Designing a nanobody against a Fibrobacter winged helix-turn-helix domain

A helical surface that mixes charges, amides and a few greasy side chains poses an awkward chemical problem. A binder has to cover the nonpolar patches while offering partners to the polar groups from which it strips water. The target here was such a surface, on a winged helix-turn-helix domain-containing protein from Fibrobacter.

Target sequence: MKVSDFPSQIVEDVFKALKQNRKAKYSWIQDNLGVSESTVLRAINDLKKMGYINSEHSKIKGEWQLLK

Starting nanobody, 126 residues: DVQLVESGGGLVQAGGSLRLSCAASGFTLSSYHMYWGRQAPGKGREWVSGITRLITITAYASSVKGRFTISRDNAKNTLYLQMNNLKPEDTALYYCVKSRGKRGSFRGPFAGNHYWGQGTQVTVSS

In silico complex, binder last:
């Protein structure tokens, strides 16, 4: 049985959203997932710590860099 | 006018499959979170599955995860629920549900007011 690699469902949801919109802004994520800004920020930090995303918007105009 | 018309229900033996359809009109289906809900006899309305607006992230009630698949066809403005390995406890009136606004969660349980279709009956015999 596989256990999810994500510490919570919201972290997984945020990653899936970024995979489908590499230019997503925090407000867009908040609206689409129905969560607060602080929740999005914590999820993004978790994804960075886990090595799933690069924290920089890419130098090509703010795209998220997905590492996994 | 928002309209949601469900079809594809029926009587099926346990272990069988059905595919439900929801024809949407009066709005662009992909612009809103969409859901399937159900109501078994003598019980309240239950969230079954949801799908996000614009992008595709799907979610399921634990009782149906791995057996049911929500999807949509934007060109046909139609929402689907593929139901496999049906069980008697899946017997219910199944509803297509549209979020009222564009904000909010695509995951259950239902909160606030949503638009509900008329429903299509699914009956699973043992």
């Amino acid at each position: 049985m596989k256990v999810s690699d994500f510490p919570s469902q919201i972290v997984e949801d945020v990653f899936k959203a970024l995979k489908q919109n590499r230019k997503a802004k925090y407000s867009w994520i908040q609206d689409n997932l129905g969560v607060s800004e602080s929740t999005v920020l914590r999820a993004i930090n978790d994804l960075k710590k886990m090595g799933y995303i690069n924290s920089e918007h890419s130098k090509i105009k703010g795209e998220w860099q997905l590492l996994k | 006018d928002v309209q949601l018309v469900e079809s594809g229900g029926g009587l099926v033996q346990a272990g069988g499959s059905l595919r439900l359809s929801c024809a949407a009109s009066g709005f662009t289906l992909s612009s809103y979170h969409m859901y399937w809900g159900r109501q078994a006899p003598g019980k309240g309305r239950e969230w079954v599955s949801g799908i996000t607006r614009l992008i595709t992230i799907t979610a399921y009630a634990s009782s149906v995860k791995g057996r049911f698949t929500i999807s949509r066809d934007n060109a046909k403005n139609t929402l689907y629920l593929q139901m496999n390995n049906l069980k008697p406890e899946d017997t219910a009136l199944y509803y297509c549900v549209k979020s009222r606004g564009k904000r909010g969660s695509f995951r259950g349980p239902f909160a606030g007011n949503h638009y509900w279709g008329q429903g299509t009956q699914v009956t699973v015999s043992s």

Nothing was measured experimentally: all structures and binding effects are computational predictions. Numbering runs sequentially along each chain and follows no antibody scheme.

In the starting model, the nanobody's H33, in CDR1, lay against target N32 and hydrogen-bonded to its backbone. From CDR2, I55 covered target A17, Q20 and W28, the T56 backbone hydrogen-bonded to target Q20, and I57 met target K16 and A17. From CDR3, R103 formed a salt bridge with target D31, F106 rested on target D13 and L33, and R107 lay along target Q9 and paired with target D13.

A script chose the swaps, all in the nanobody. Each candidate was built from and compared with the template, meaning the leading design at that point.

Candidate 1. G101->S with F110->L left the modelled interface about as good as before. Neither CDR3 position held a lasting contact with the target before or after, which may explain the indifference. The nanobody's I57 picked up a contact with target D13, but the template stayed as it was.

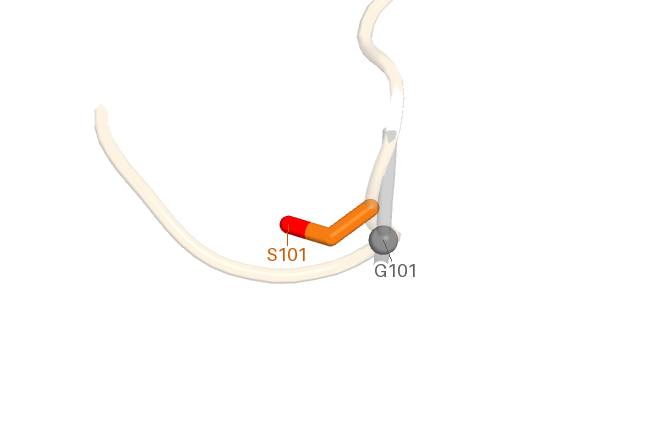
G101->S, with no target residue near enough to draw; close-ups show the old side chain in gray, the new one in orange and target residues in blue. Dashes in these pictures mark polar contacts in a single prediction; a bond that most other predictions lack is treated as absent in the text.

Candidate 2. I57->E with G104->Q was expected to hurt. I57 had made nonpolar contact with target K16 and A17, while G104 in CDR3 only grazed target D31 through G34. The model could not place this variant reliably, so its new contacts are unknown. A carboxylate may suit the patch around target A17 poorly, and glutamine may crowd a spot where glycine fitted.

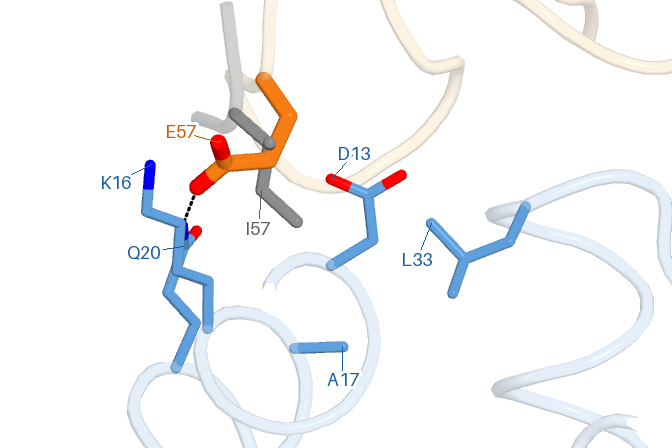
I57->E, with target D13, K16, A17, Q20 and L33.

Candidate 3. With I55->F and S105->W, the modelled interface deteriorated. I55 had nestled against target A17, Q20 and W28, and S105 had brushed target L33 and G34. No dependable binding geometry emerged. Aromatic rings offer more surface to bury, but either of these may have needed more room than was available.

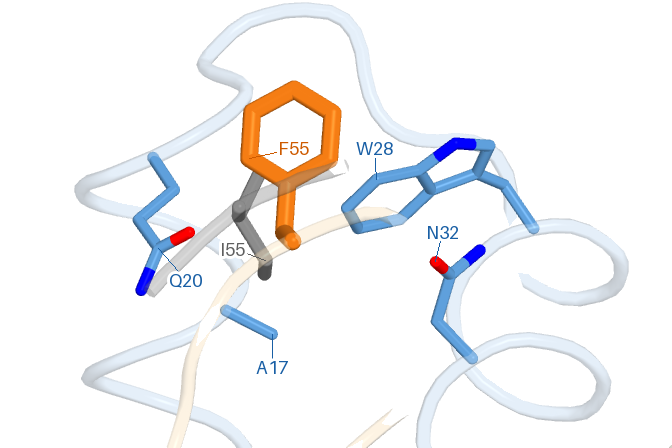
I55->F, with target A17, Q20, W28 and N32.

Candidate 4. L54->F and R107->D together were predicted to hurt, and the arrangement of the complex became uncertain. L54 in CDR2 had only skimmed target W28, whereas R107 had formed a salt bridge with target D13. Replacing a positive charge with a negative one beside that aspartate is the likelier cause, though the phenylalanine was never tried alone.

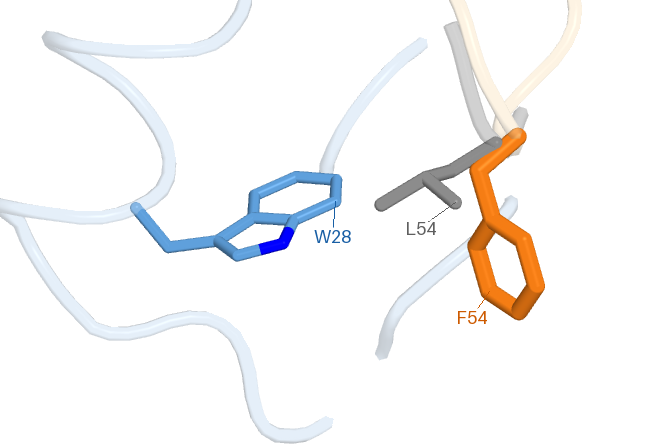
L54->F laid onto the template's pose, with target W28.

Candidate 5. The modelled interface worsened with R53->D and R107->K. R53 in CDR2 had been in light contact with target N32, and R107 had reached target Q9 and D13. Lysine keeps the charge but lacks arginine's reach and its flat, hydrogen-bonding guanidinium group. That could matter, as could the charge reversal at 53, and the model gave no trustworthy placement to distinguish them.

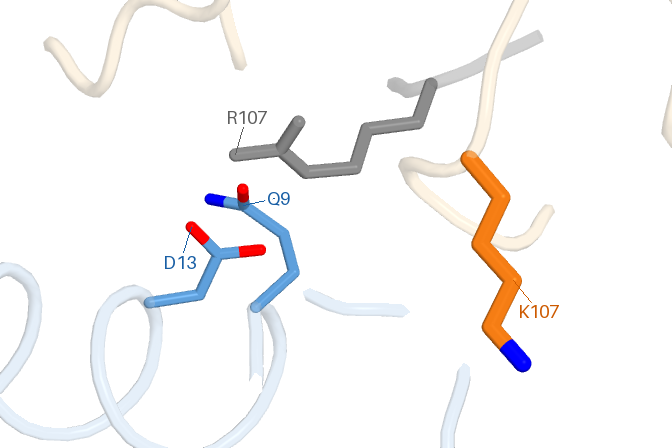
R107->K, with target Q9 and D13.

Candidate 6. S105->A with F106->L was expected to hurt binding. S105 was peripheral, but the F106 ring had lain across target D13 and L33. Leucine is still hydrophobic, yet it may not replace that broad, flat face. With the variant's docking unresolved, the loss of the serine hydroxyl could not be ruled out either.

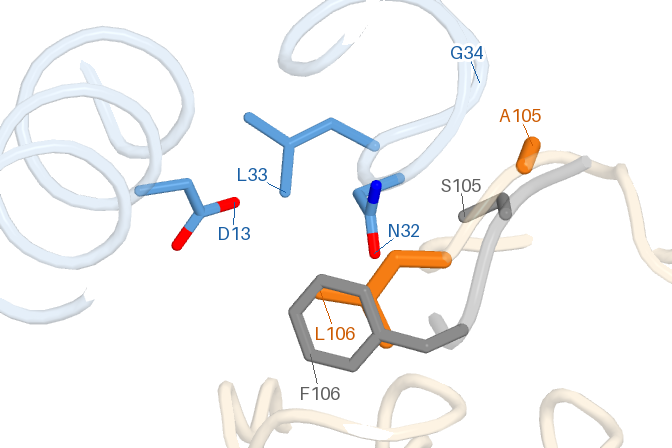
F106->L and S105->A, with target D13, N32, L33 and G34.

Candidate 7. Under F106->I and R107->K, the modelled interface deteriorated and no convincing pose was found. Both original side chains had touched target D13, with F106 also meeting target L33 and R107 target Q9. The swaps preserved hydrophobicity and charge respectively, which suggests that shape matters at one or both positions.

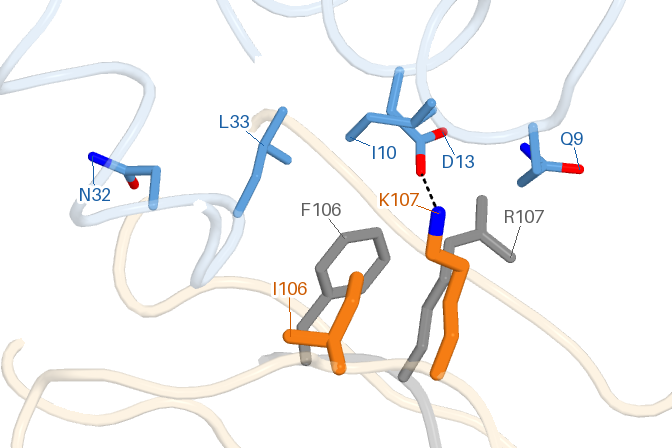
R107->K and F106->I, with target Q9, I10, D13, N32 and L33.

Candidate 8. H33->F with T56->D was predicted to hurt, leaving the nanobody without a well-defined position. Its H33 had hydrogen-bonded to the backbone of target N32, which a phenylalanine side chain cannot do. T56 had bonded to target Q20 through its own backbone, so aspartate could in principle have kept that link, although the added charge may have carried a cost.

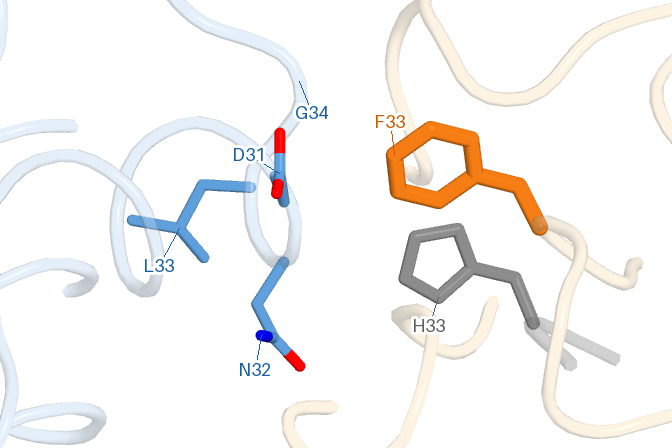
Nanobody H33->F, with target D31, N32, L33 and G34.

Candidate 9. I57->V and R107->S made the modelled interface worse. Valine offers one carbon less to the surface that I57 had covered on target K16 and A17. Serine is too short and lacks the charge to reproduce the salt bridge from R107 to target D13. Both losses are plausible, but the predicted complex was too uncertain to confirm either.

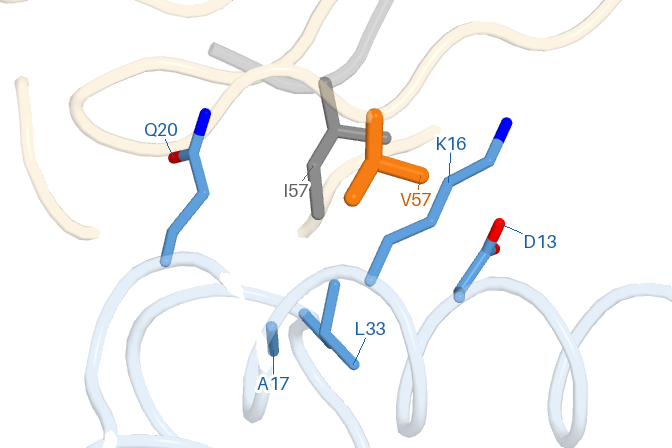
I57->V, with target D13, K16, A17, Q20 and L33.

Candidate 10. Trimming two CDR2 side chains, I55->V and I57->V, was expected to hurt. The isoleucines had shared target A17 and between them reached target K16, Q20 and W28. The variant did not settle into a reliable pose. Since each swap removed just one carbon, this patch appears to depend on close nonpolar filling from at least one of them.

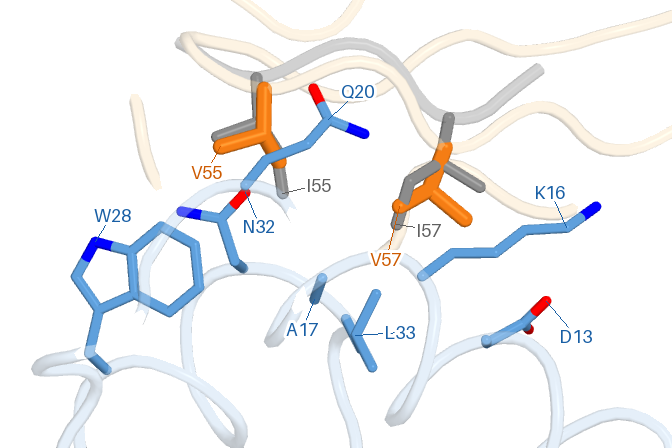
I57->V and I55->V, with target D13, K16, A17, Q20, W28, N32 and L33.

Candidate 11. The modelled interface deteriorated with R53->I and K102->R. R53 had only brushed target N32, and K102 in CDR3 had only brushed target D31. Such faint contacts do not explain the result, and the variant yielded no dependable ones for comparison.

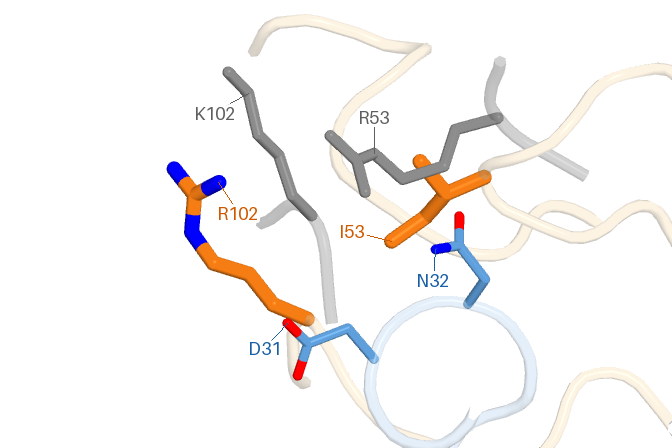
R53->I and K102->R, with target D31 and N32.

Candidate 12. With T52->I and R103->K, the modelled interface improved greatly. In CDR2, T52 had scarcely reached target N32, but I52 sat firmly against it. K103 still leaned on target D31, though the arginine's salt bridge was gone. Two unchanged nanobody residues also gained hydrogen bonds: R53 to target N32, and G104 to target D31, backbone to backbone. The loops may have seated more closely here, outweighing the lost ion pair, but neither swap can be credited alone. Both were carried into the new template.

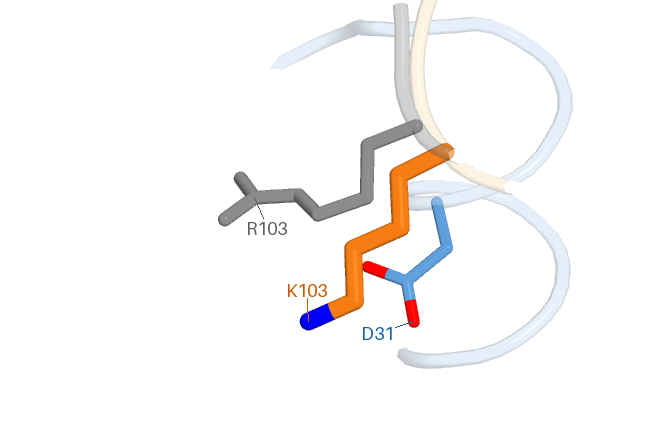
R103->K, with target D31.

Candidate 13. G104->D with R107->F was expected to hurt badly against this template, and the pose became uncertain. G104 now bonded to the backbone of target D31, so aspartate would bring both bulk and a like charge close to that residue. Phenylalanine, meanwhile, could not replace the salt bridge between R107 and target D13.

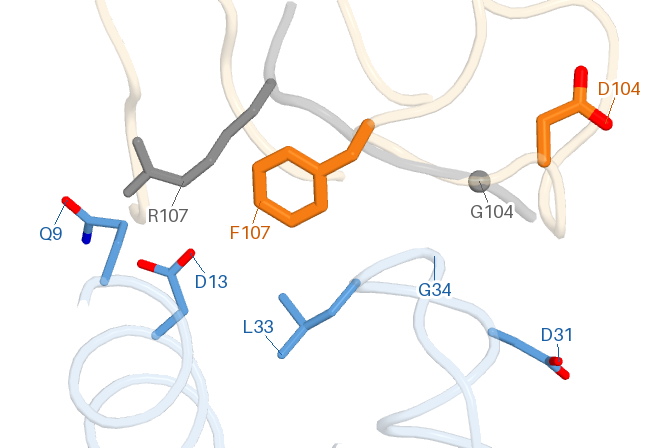
R107->F and G104->D laid onto the template's pose, with target Q9, D13, D31, L33 and G34.

Candidate 14. I52->Q and G104->L caused the modelled interface to deteriorate sharply, with no credible docking. Glutamine put a flexible polar group where I52 had pressed against target N32. Leucine added a side chain where G104 had met the backbone of target D31. Polar, charged and nonpolar replacements had all featured in poorer candidates at 104, hinting that glycine's smallness or flexibility matters, though each came with another swap.

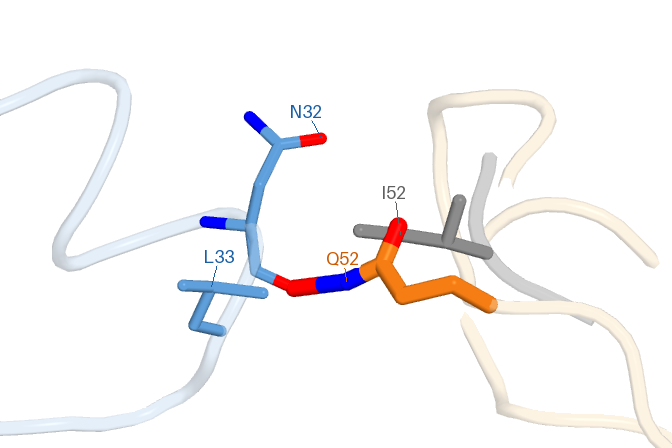
I52->Q, with target N32 and L33.

Candidate 15. A large predicted loss followed I57->Y with G104->D. The rigid tyrosine ring may have fitted poorly where I57 had touched target K16 and A17. However, the aspartate again threatened the close approach to target D31, and without a reliable model of the complex, the tyrosine's share remains unknown.

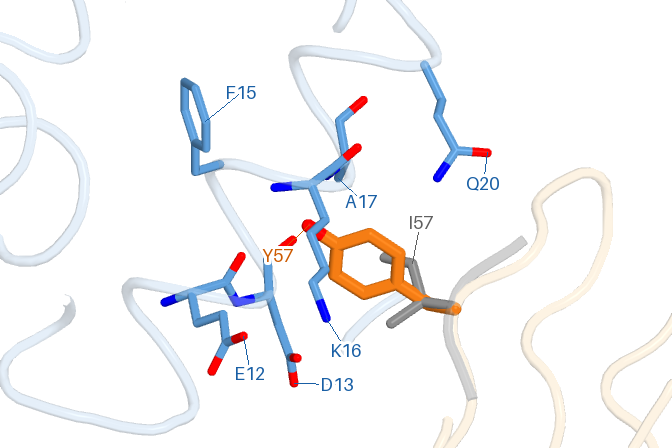
I57->Y laid onto the template's pose, with target E12, D13, F15, K16, A17 and Q20.

Candidate 16. R53->G with S105->D was expected to hurt considerably, and the model could not locate the nanobody with confidence. Glycine removed the side chain that had lain against target N32 and hydrogen-bonded to it. S105 had only grazed target L33 and G34, but a negative charge there may also be unwelcome on this partly acidic face.

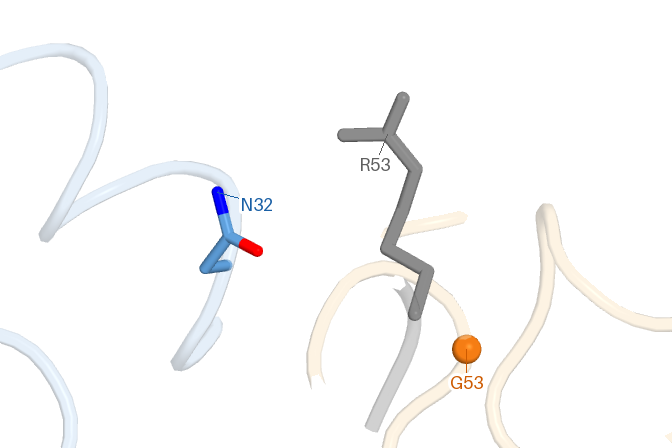
R53->G, with target N32.

Candidate 17. The modelled interface improved with T56->Y and I57->M. Y56 kept the backbone hydrogen bond to target Q20, and its ring made no evident new contact. M57 retained the contacts with target K16 and A17 and added one with target D13. Methionine's long, flexible, nonpolar chain may follow this helix better than the shorter, charged or rigid alternatives, although the two swaps were not separated. Both were kept.

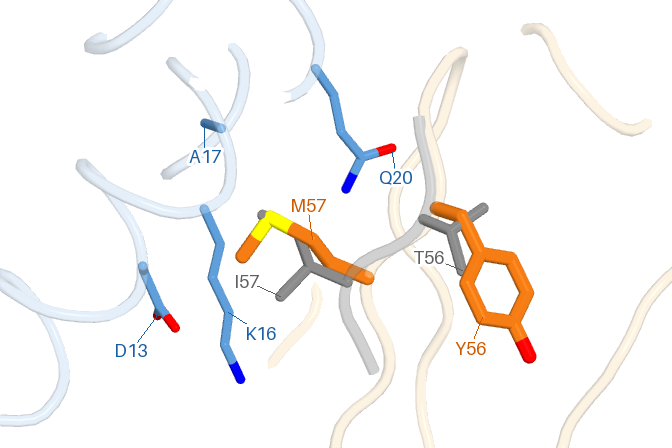
I57->M and T56->Y, with target D13, K16, A17 and Q20.

Candidate 17 was the best design overall, carrying T52->I, T56->Y, I57->M and R103->K. Its interface was modelled with confidence and predicted to be far better than the starting one.

Final nanobody: DVQLVESGGGLVQAGGSLRLSCAASGFTLSSYHMYWGRQAPGKGREWVSGIIRLIYMTAYASSVKGRFTISRDNAKNTLYLQMNNLKPEDTALYYCVKSRGKKGSFRGPFAGNHYWGQGTQVTVSS

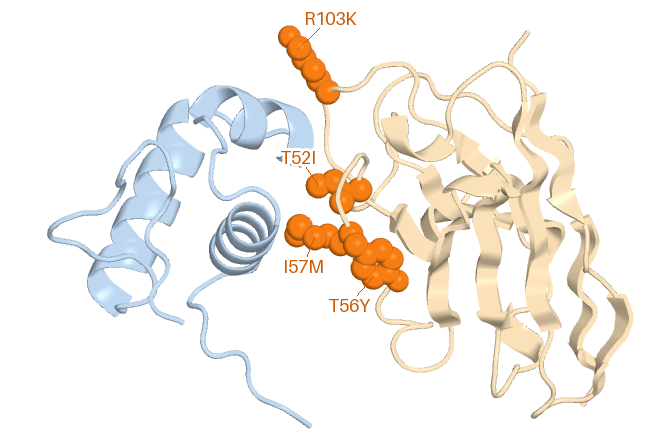
The final complex, with the target in pale blue, the nanobody in pale orange and the side chains that differ from the start as orange spheres.

What this target wants has to be inferred from paired swaps, but the predictions favor a consistent pattern. Across target K16, A17, Q20 and W28, they favor snug aliphatic cover from the nanobody's I55 and M57. Position 56 bonds to target Q20 through its backbone and can accommodate tyrosine.

Around target N32, the predictions favor a nonpolar isoleucine at nanobody position 52, together with hydrogen-bonding side chains at H33 and R53. Beside target D31, they favor glycine at 104, allowing the backbones to meet, while lysine serves at 103 without a salt bridge. At target Q9, D13 and L33, they favor the nanobody's aromatic F106 and the long cationic reach of R107.

The changes to avoid, on these predictions, are new acidic residues in the contacting loops, any side chain at 104, bulky rings at 55, 57 or 105, shortening 55 and 57 to valine, and replacing R53, F106 or R107, even with a close chemical relative at the last two.